# Mutating a nanobody against a DUF1367 family protein

Target, a DUF1367 family protein from Hyphomicrobiales: MARKPEKPVYAFRRNGSTLVPDMDMDMRALEGVANGQLVRIEVKEFRNVGRHRAYWKMLHEMVAATECALTPERLHEVIKLETGIVDLIRLPNGMTVAIPGSISFDKMDEPEFVAFFEAAERWIAETYGWVSEREVRAA

Starting nanobody: QVQLQESGGGLVQPGGSLRLSCAASGSISSINKMGWYRQAPGKQRELVAAINLGGRTKYADSVKGRFTISRDNAKNTVYLQMNSLKPEDTAVYYCTALDTLEVRLYWGQGTQVTVSS

In silico complex, binder last:
């Protein structure tokens, strides 16, 4: 079966005994969740929420601006595979399969994520000839 | 599942040539890039060459001008022509195939290339 792609994480703030979306964009976490629906939650501190959002914004902008046929989430999976964020599985016949790994906060610290983000920018530029507004401004 | 069958490795003298072949079979309709990586003892695997469905190629700097990757789309086979071989080219060469639907990179079992007097 095809693996579901890793999706962006969204930020919530604690308000007493409740969690409230940090920004309007974080309300997307609740799309498809009906009032009263039971959900399972894992609470983790964010590394750098701004950099996390900037990464996903870059993917959305690239997909919108180019002939890329992938969704941002599928593009993310391909980028991980192409930049070496992978898990390796040895098959009985001697072949190895690399599958995309995770950028989750418990699997990757902030320096590692910075390195990944930079590798993703380079890969996108090489593959699609596209550079984000973030990269243009930094130049 | 994707199966990759490599062939063409062996022992050759410096300056010689070898041609590697890799045939892909199985669930291959979403394979859009194939290529070769190599790994020498004590070193990390490195990209040697890759080719996509449109014929666009990429080569490692160390092999440019000496190695040529090509593909036969009808046979789902890629070839690596290795000319002017050097002892530094000694490694296990792995065929790879990128499946963009399943988001997987398949690696073959590898074929040994040894360049030695």

The site has a strand and a helical surface. The nanobody's Leu105 (CDR3) and Trp107 (framework) make backbone hydrogen bonds with the strand at target Ala98 and Thr96. On the helices, the nanobody's Lys33 and Lys58 form salt bridges with target Glu82 and Glu126.

All structures and binding effects here are computed, not measured. Numbering is sequential along each chain, and residues are the nanobody's unless marked as the target's. Each mutant is built from the incumbent, the best design so far, and compared with it.

## K33Y, R56H and R104F

Problem: Do K33Y, R56H and R104F improve recognition of the target?

Solution: No, predicted recognition worsens. In the incumbent, Lys33 (CDR1) pairs with target Glu82, Arg104 (CDR3) lies against target Val97 and Ile99, and Arg56 (CDR2) has no stable partner. The mutant cannot be placed reliably. Losing the salt bridge may matter, but no mutation is isolated.

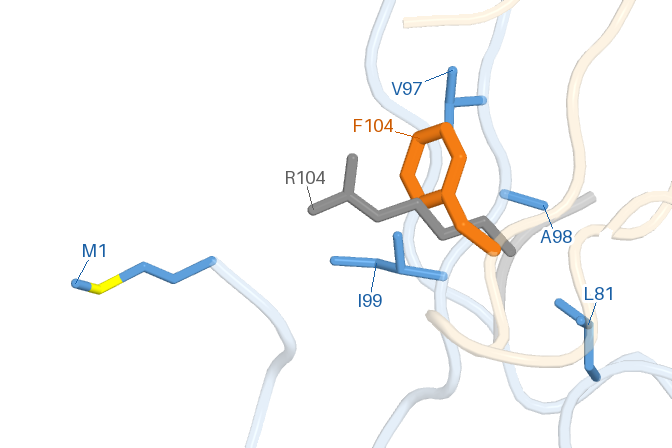
R104F, overlaid on the earlier pose, near target Val97 and Ile99, with the old side chain gray, the new orange and target residues blue. Dashes in these pictures mark polar contacts in a single prediction; the description keeps to bonds found in a majority of the models.

## R104I

Problem: Is R104I a gain, a loss or neutral for binding?

Solution: A predicted loss, with no dependable binding position. Isoleucine might seem suited to hydrophobic target Val97 and Ile99, but arginine's long, flexible stem may reach them better.

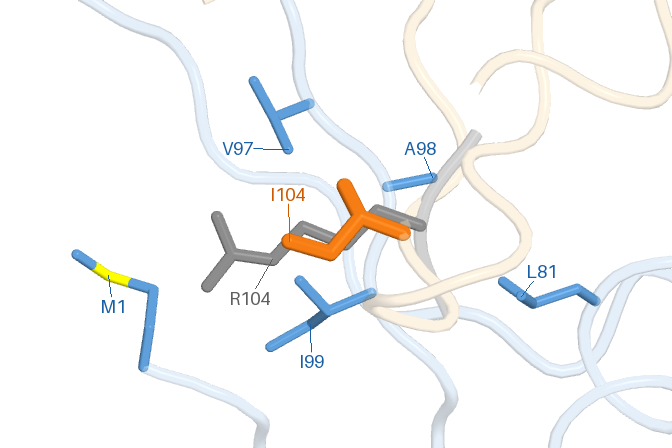
R104I beside target Val97, Ala98 and Ile99.

## E102F and R104G

Problem: Does binding drop with E102F and R104G?

Solution: Yes, it is predicted to drop. In the incumbent's CDR3, Glu102 only grazes target Met1 and Ala2, while Arg104 covers part of the strand. Glycine removes that side chain and may loosen the loop, though the mutant's placement is too uncertain to tell.

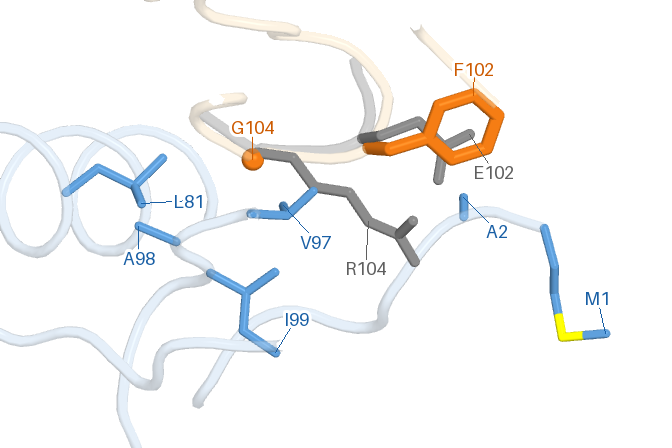
R104G and E102F with target Met1, Ala2, Val97 and Ile99.

## N32F, L101E and L105K

Problem: Do N32F, L101E and L105K confer improved recognition?

Solution: Yes, predicted recognition improves, and this mutant becomes the incumbent. Lys105 keeps leucine's contact with target Leu81 and backbone bond to target Ala98, and adds a salt bridge to target Glu82. A hydrocarbon stem with a positive tip plausibly suits these adjacent nonpolar and acidic residues.

Phe32 (CDR1) rests on target Thr127, where asparagine had no lasting contact. Glu101 (CDR3) makes a backbone hydrogen bond to target Arg74, which leucine only brushed. Leu98 and Val103 also gain contact with target Glu82 and Arg74, respectively. The credit cannot be divided.

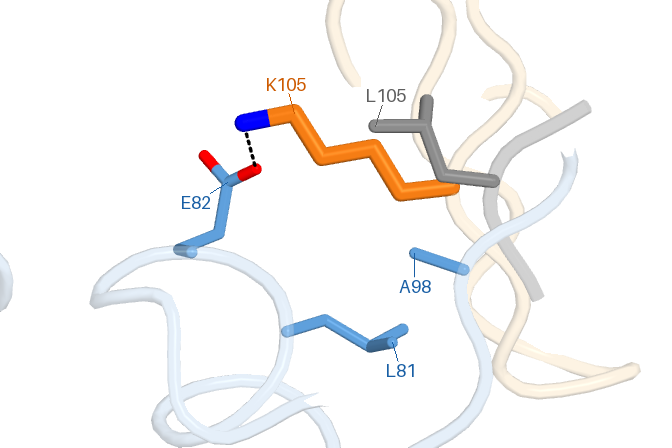
L105K with target Leu81, Glu82 and Ala98.

## V103L

Problem: Label V103L as gain, loss or neutral for binding.

Solution: A predicted gain, so it is carried forward. Val103 in CDR3 touches target Arg74, Glu77, Leu81 and Pro100; leucine keeps only the first two. It may fit their hydrocarbon stems better, but the contacts alone do not explain the gain.

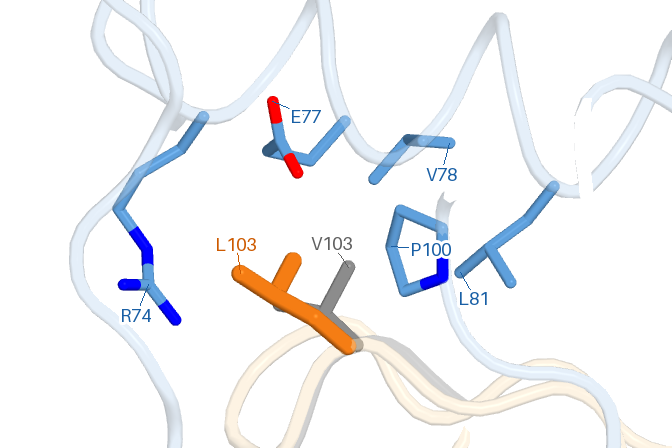
V103L among target Arg74, Glu77, Leu81 and Pro100.

## L98Y

Problem: Judge L98Y: does binding drop?

Solution: Yes, predicted binding drops sharply. Leu98 in CDR3 sits against target Leu81 and Glu82, whereas the mutant finds no convincing placement. Tyrosine's ring may be too bulky beside this helix.

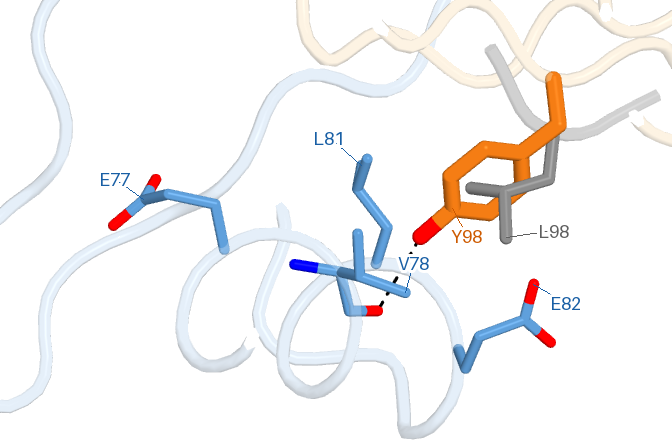
L98Y with target Glu77, Val78, Leu81 and Glu82.

## R104I and K105L

Problem: Do R104I and K105L improve recognition?

Solution: No, modelled recognition becomes far worse. Ile104 keeps target Val97 but loses target Ile99. Leu105 retains its backbone bond but gives up target Leu81 and the salt bridge. Framework residues Leu4 and Gln109 also lose packing, suggesting a looser hold along the strand.

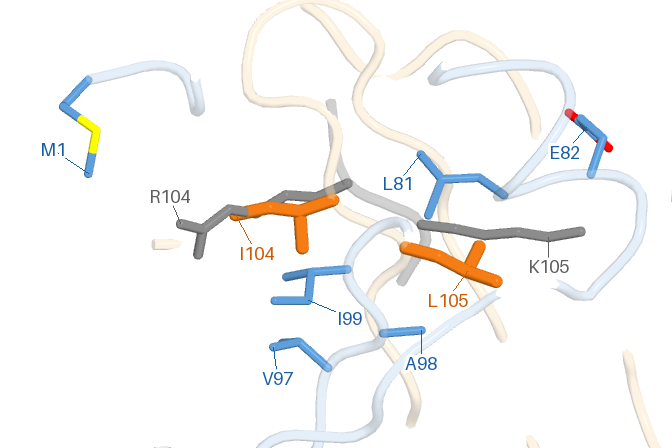
K105L and R104I near target Leu81, Glu82, Val97 and Ile99.

## L53T and K58N

Problem: Are L53T and K58N together a gain, a loss or neutral?

Solution: A predicted binding gain, and both CDR2 mutations join the incumbent. Position 53 has no stable contact before or after, and Asn58 merely grazes target Glu126, with which lysine formed a salt bridge. That bridge appears dispensable, but the contacts leave the improvement unexplained.

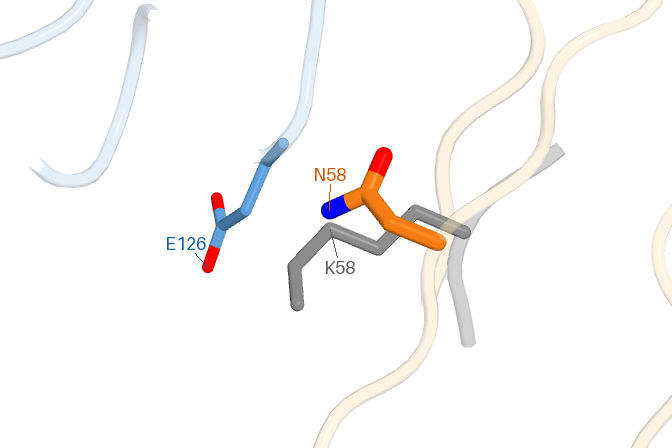
K58N beside target Glu126.

## K33R, E102R and R104I

Problem: Does binding drop with K33R, E102R and R104I?

Solution: No, predicted binding holds roughly steady, and the incumbent stays. Arg33 preserves the bridge to target Glu82 and adds a hydrogen bond and packing with target Thr127. Position 102, previously free, brushes target Arg74, while Ile104 only skims the strand that arginine lay against. Gains and losses may cancel.

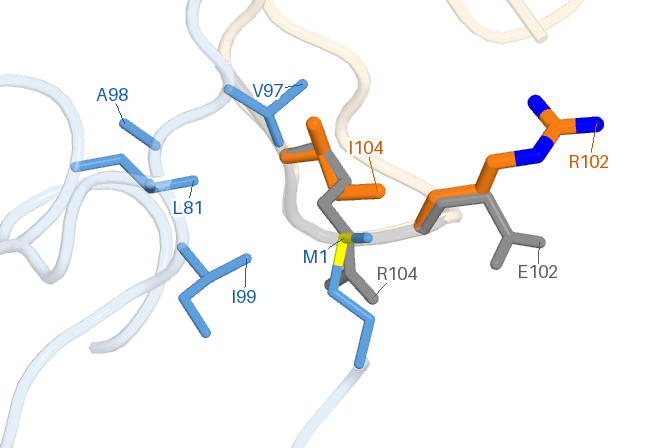
R104I and E102R with target Met1, Leu81, Val97 and Ile99.

## N52Y and Y106V

Problem: Do N52Y and Y106V confer better recognition?

Solution: No, computed recognition worsens greatly. Position 52 (CDR2) still grazes target Thr127, and position 106 (CDR3) still meets target Met95 and Val97, though valine may cover them less fully than a ring. Elsewhere, Thr100 trades target Val78 for target Leu70, Trp107 gains target Ala98, and Lys105 loses target Leu81. Either mutation could be responsible.

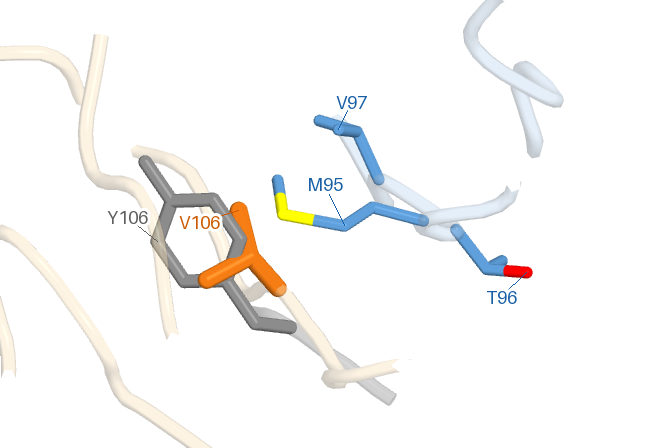
Y106V with target Met95, Thr96 and Val97.

## N52Q and Y106K

Problem: Label the N52Q, Y106K mutant as gain, loss or neutral.

Solution: A large predicted loss in binding, with no trustworthy pose. Asn52 has little contact to lose, so placing a charge where Tyr106 met nonpolar target Met95 and Val97 is a plausible cause, though it is not tested alone.

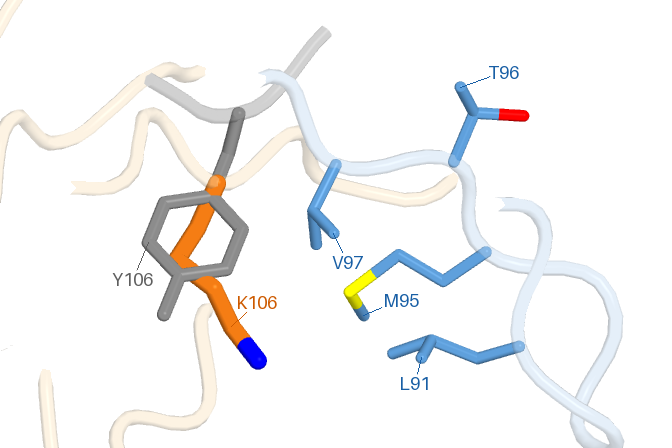
Y106K near target Leu91, Met95 and Val97.

## R56F and K105M

Problem: Judge R56F with K105M: does binding drop?

Solution: Yes, it is expected to drop steeply. The incumbent's Arg56 rests on target Thr127, while Phe56 meets target Glu126 instead. Met105 keeps the backbone bond and touches target Leu81 and Glu82, but cannot form a salt bridge. This suggests lysine's charge matters, although R56F may contribute.

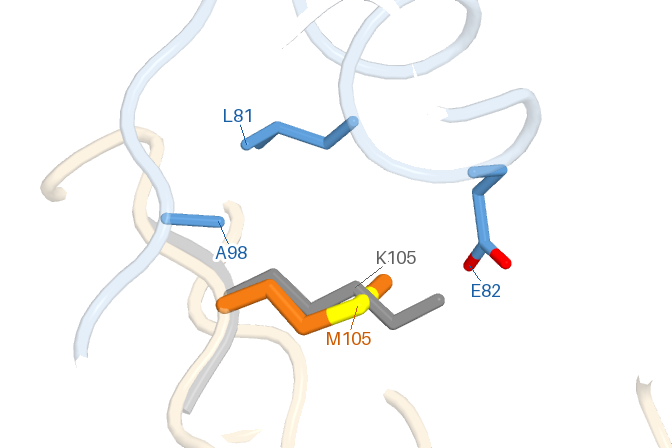
K105M with target Leu81, Glu82 and Ala98.

## K33R, R104I and K105L

Problem: Do K33R, R104I and K105L improve recognition?

Solution: No, predicted recognition worsens. Arg33 keeps its salt bridge and adds a hydrogen bond to target Thr127. However, position 105 loses its bridge to target Glu82, Ile104 misses target Ile99, and Leu4 and Gln109 release target Met95 and Gly94. These losses seem to outweigh the new bond.

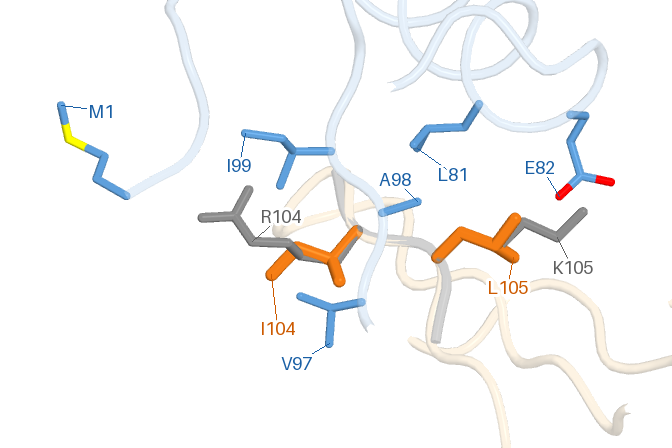
K105L and R104I with target Leu81, Glu82, Val97 and Ile99.

## K33R

Problem: Is K33R alone a gain, a loss or neutral?

Solution: A large predicted loss in binding. The nanobody adopts a different pose, with Arg33 pairing with target Asp22 and Asp26 instead of target Glu82 and resting on target Met23 and Met25. Arginine keeps the original bridge in both earlier combinations, so its effect appears to depend on context.

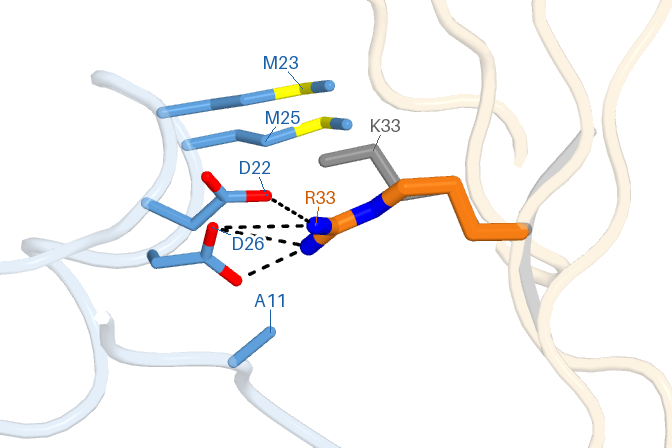
K33R, with the old binder overlaid on the new pose, near target Asp22, Met23, Met25 and Asp26.

## R56N

Problem: Does binding drop with R56N?

Solution: No, modelled binding stays about level, and the incumbent remains. Asparagine gives up arginine's contact with target Thr127 and finds no stable replacement, so that contact probably contributes little.

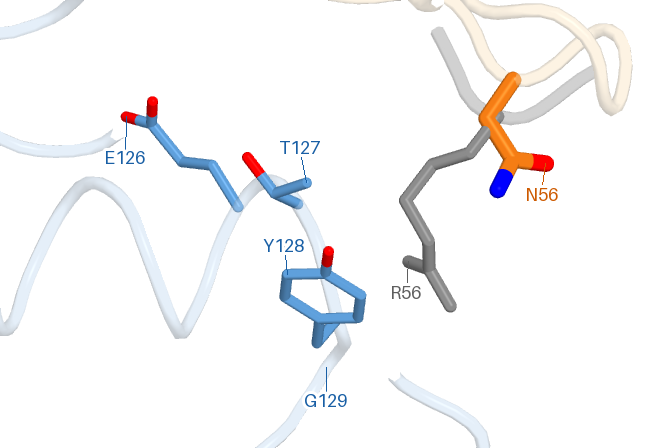
R56N near target Glu126, Thr127, Tyr128 and Gly129.

## R56L, T100E and E101W

Problem: Do R56L, T100E and E101W improve recognition?

Solution: No, predicted recognition is far worse, and no reliable pose emerges. In the incumbent, Arg56 meets target Thr127, Thr100 and Glu101 make backbone hydrogen bonds to target Arg74, and Thr100 touches target Val78. Charge beside that valine, or tryptophan's bulk, could disturb CDR3, but neither is isolated.

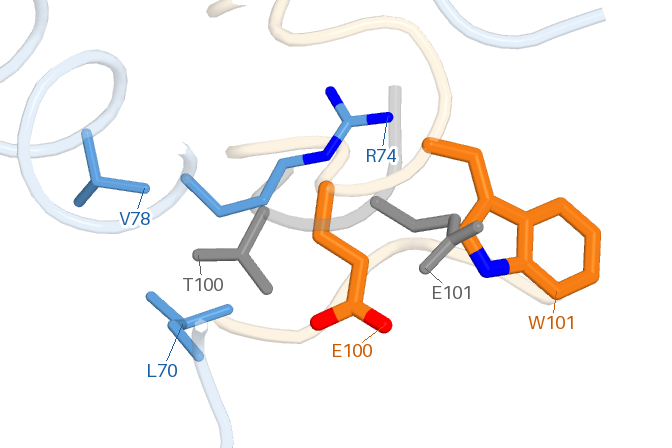
T100E and E101W with target Leu70, Arg74 and Val78.

## What the target wants from a binder

The best design overall: QVQLQESGGGLVQPGGSLRLSCAASGSISSIFKMGWYRQAPGKQRELVAAINTGGRTNYADSVKGRFTISRDNAKNTVYLQMNSLKPEDTAVYYCTALDTEELRKYWGQGTQVTVSS

It carries N32F, L53T, K58N, L101E, V103L and L105K. Its predicted binding is far better than the starting nanobody's, with moderate confidence in the interface.

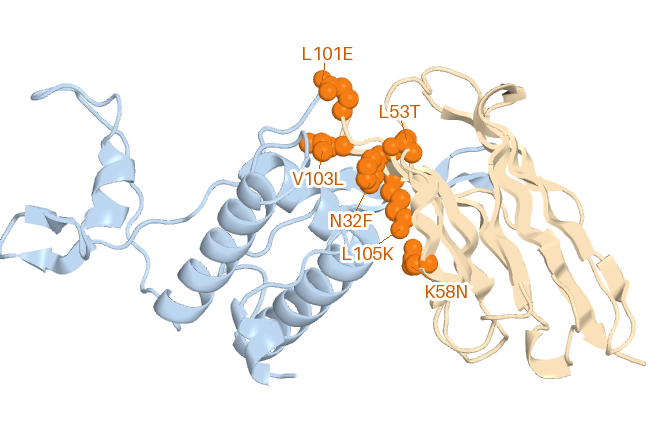
The final complex, with the target pale blue, the nanobody pale orange and side chains that differ from the start as orange spheres.

Along the target's strand, the predictions favor backbone pairing from nanobody positions 105 and 107, with a long arginine at 104 and an aromatic tyrosine at 106 covering target Met95, Val97 and Ile99. On the neighboring helix, they favor lysines at 33 and 105 facing target Glu82, leucines at 98 and 103, and Thr100 and Glu101 beside target Arg74. Phe32 adds contact with target Thr127, while the CDR2 contacts at 56 and 58 appear optional.

The predictions disfavor tyrosine at 98, and either K33R or R104I alone. With less certainty, because the mutations come in groups, they also argue against removing the charge at 105, putting valine or lysine at 106, and enlarging positions 100 and 101.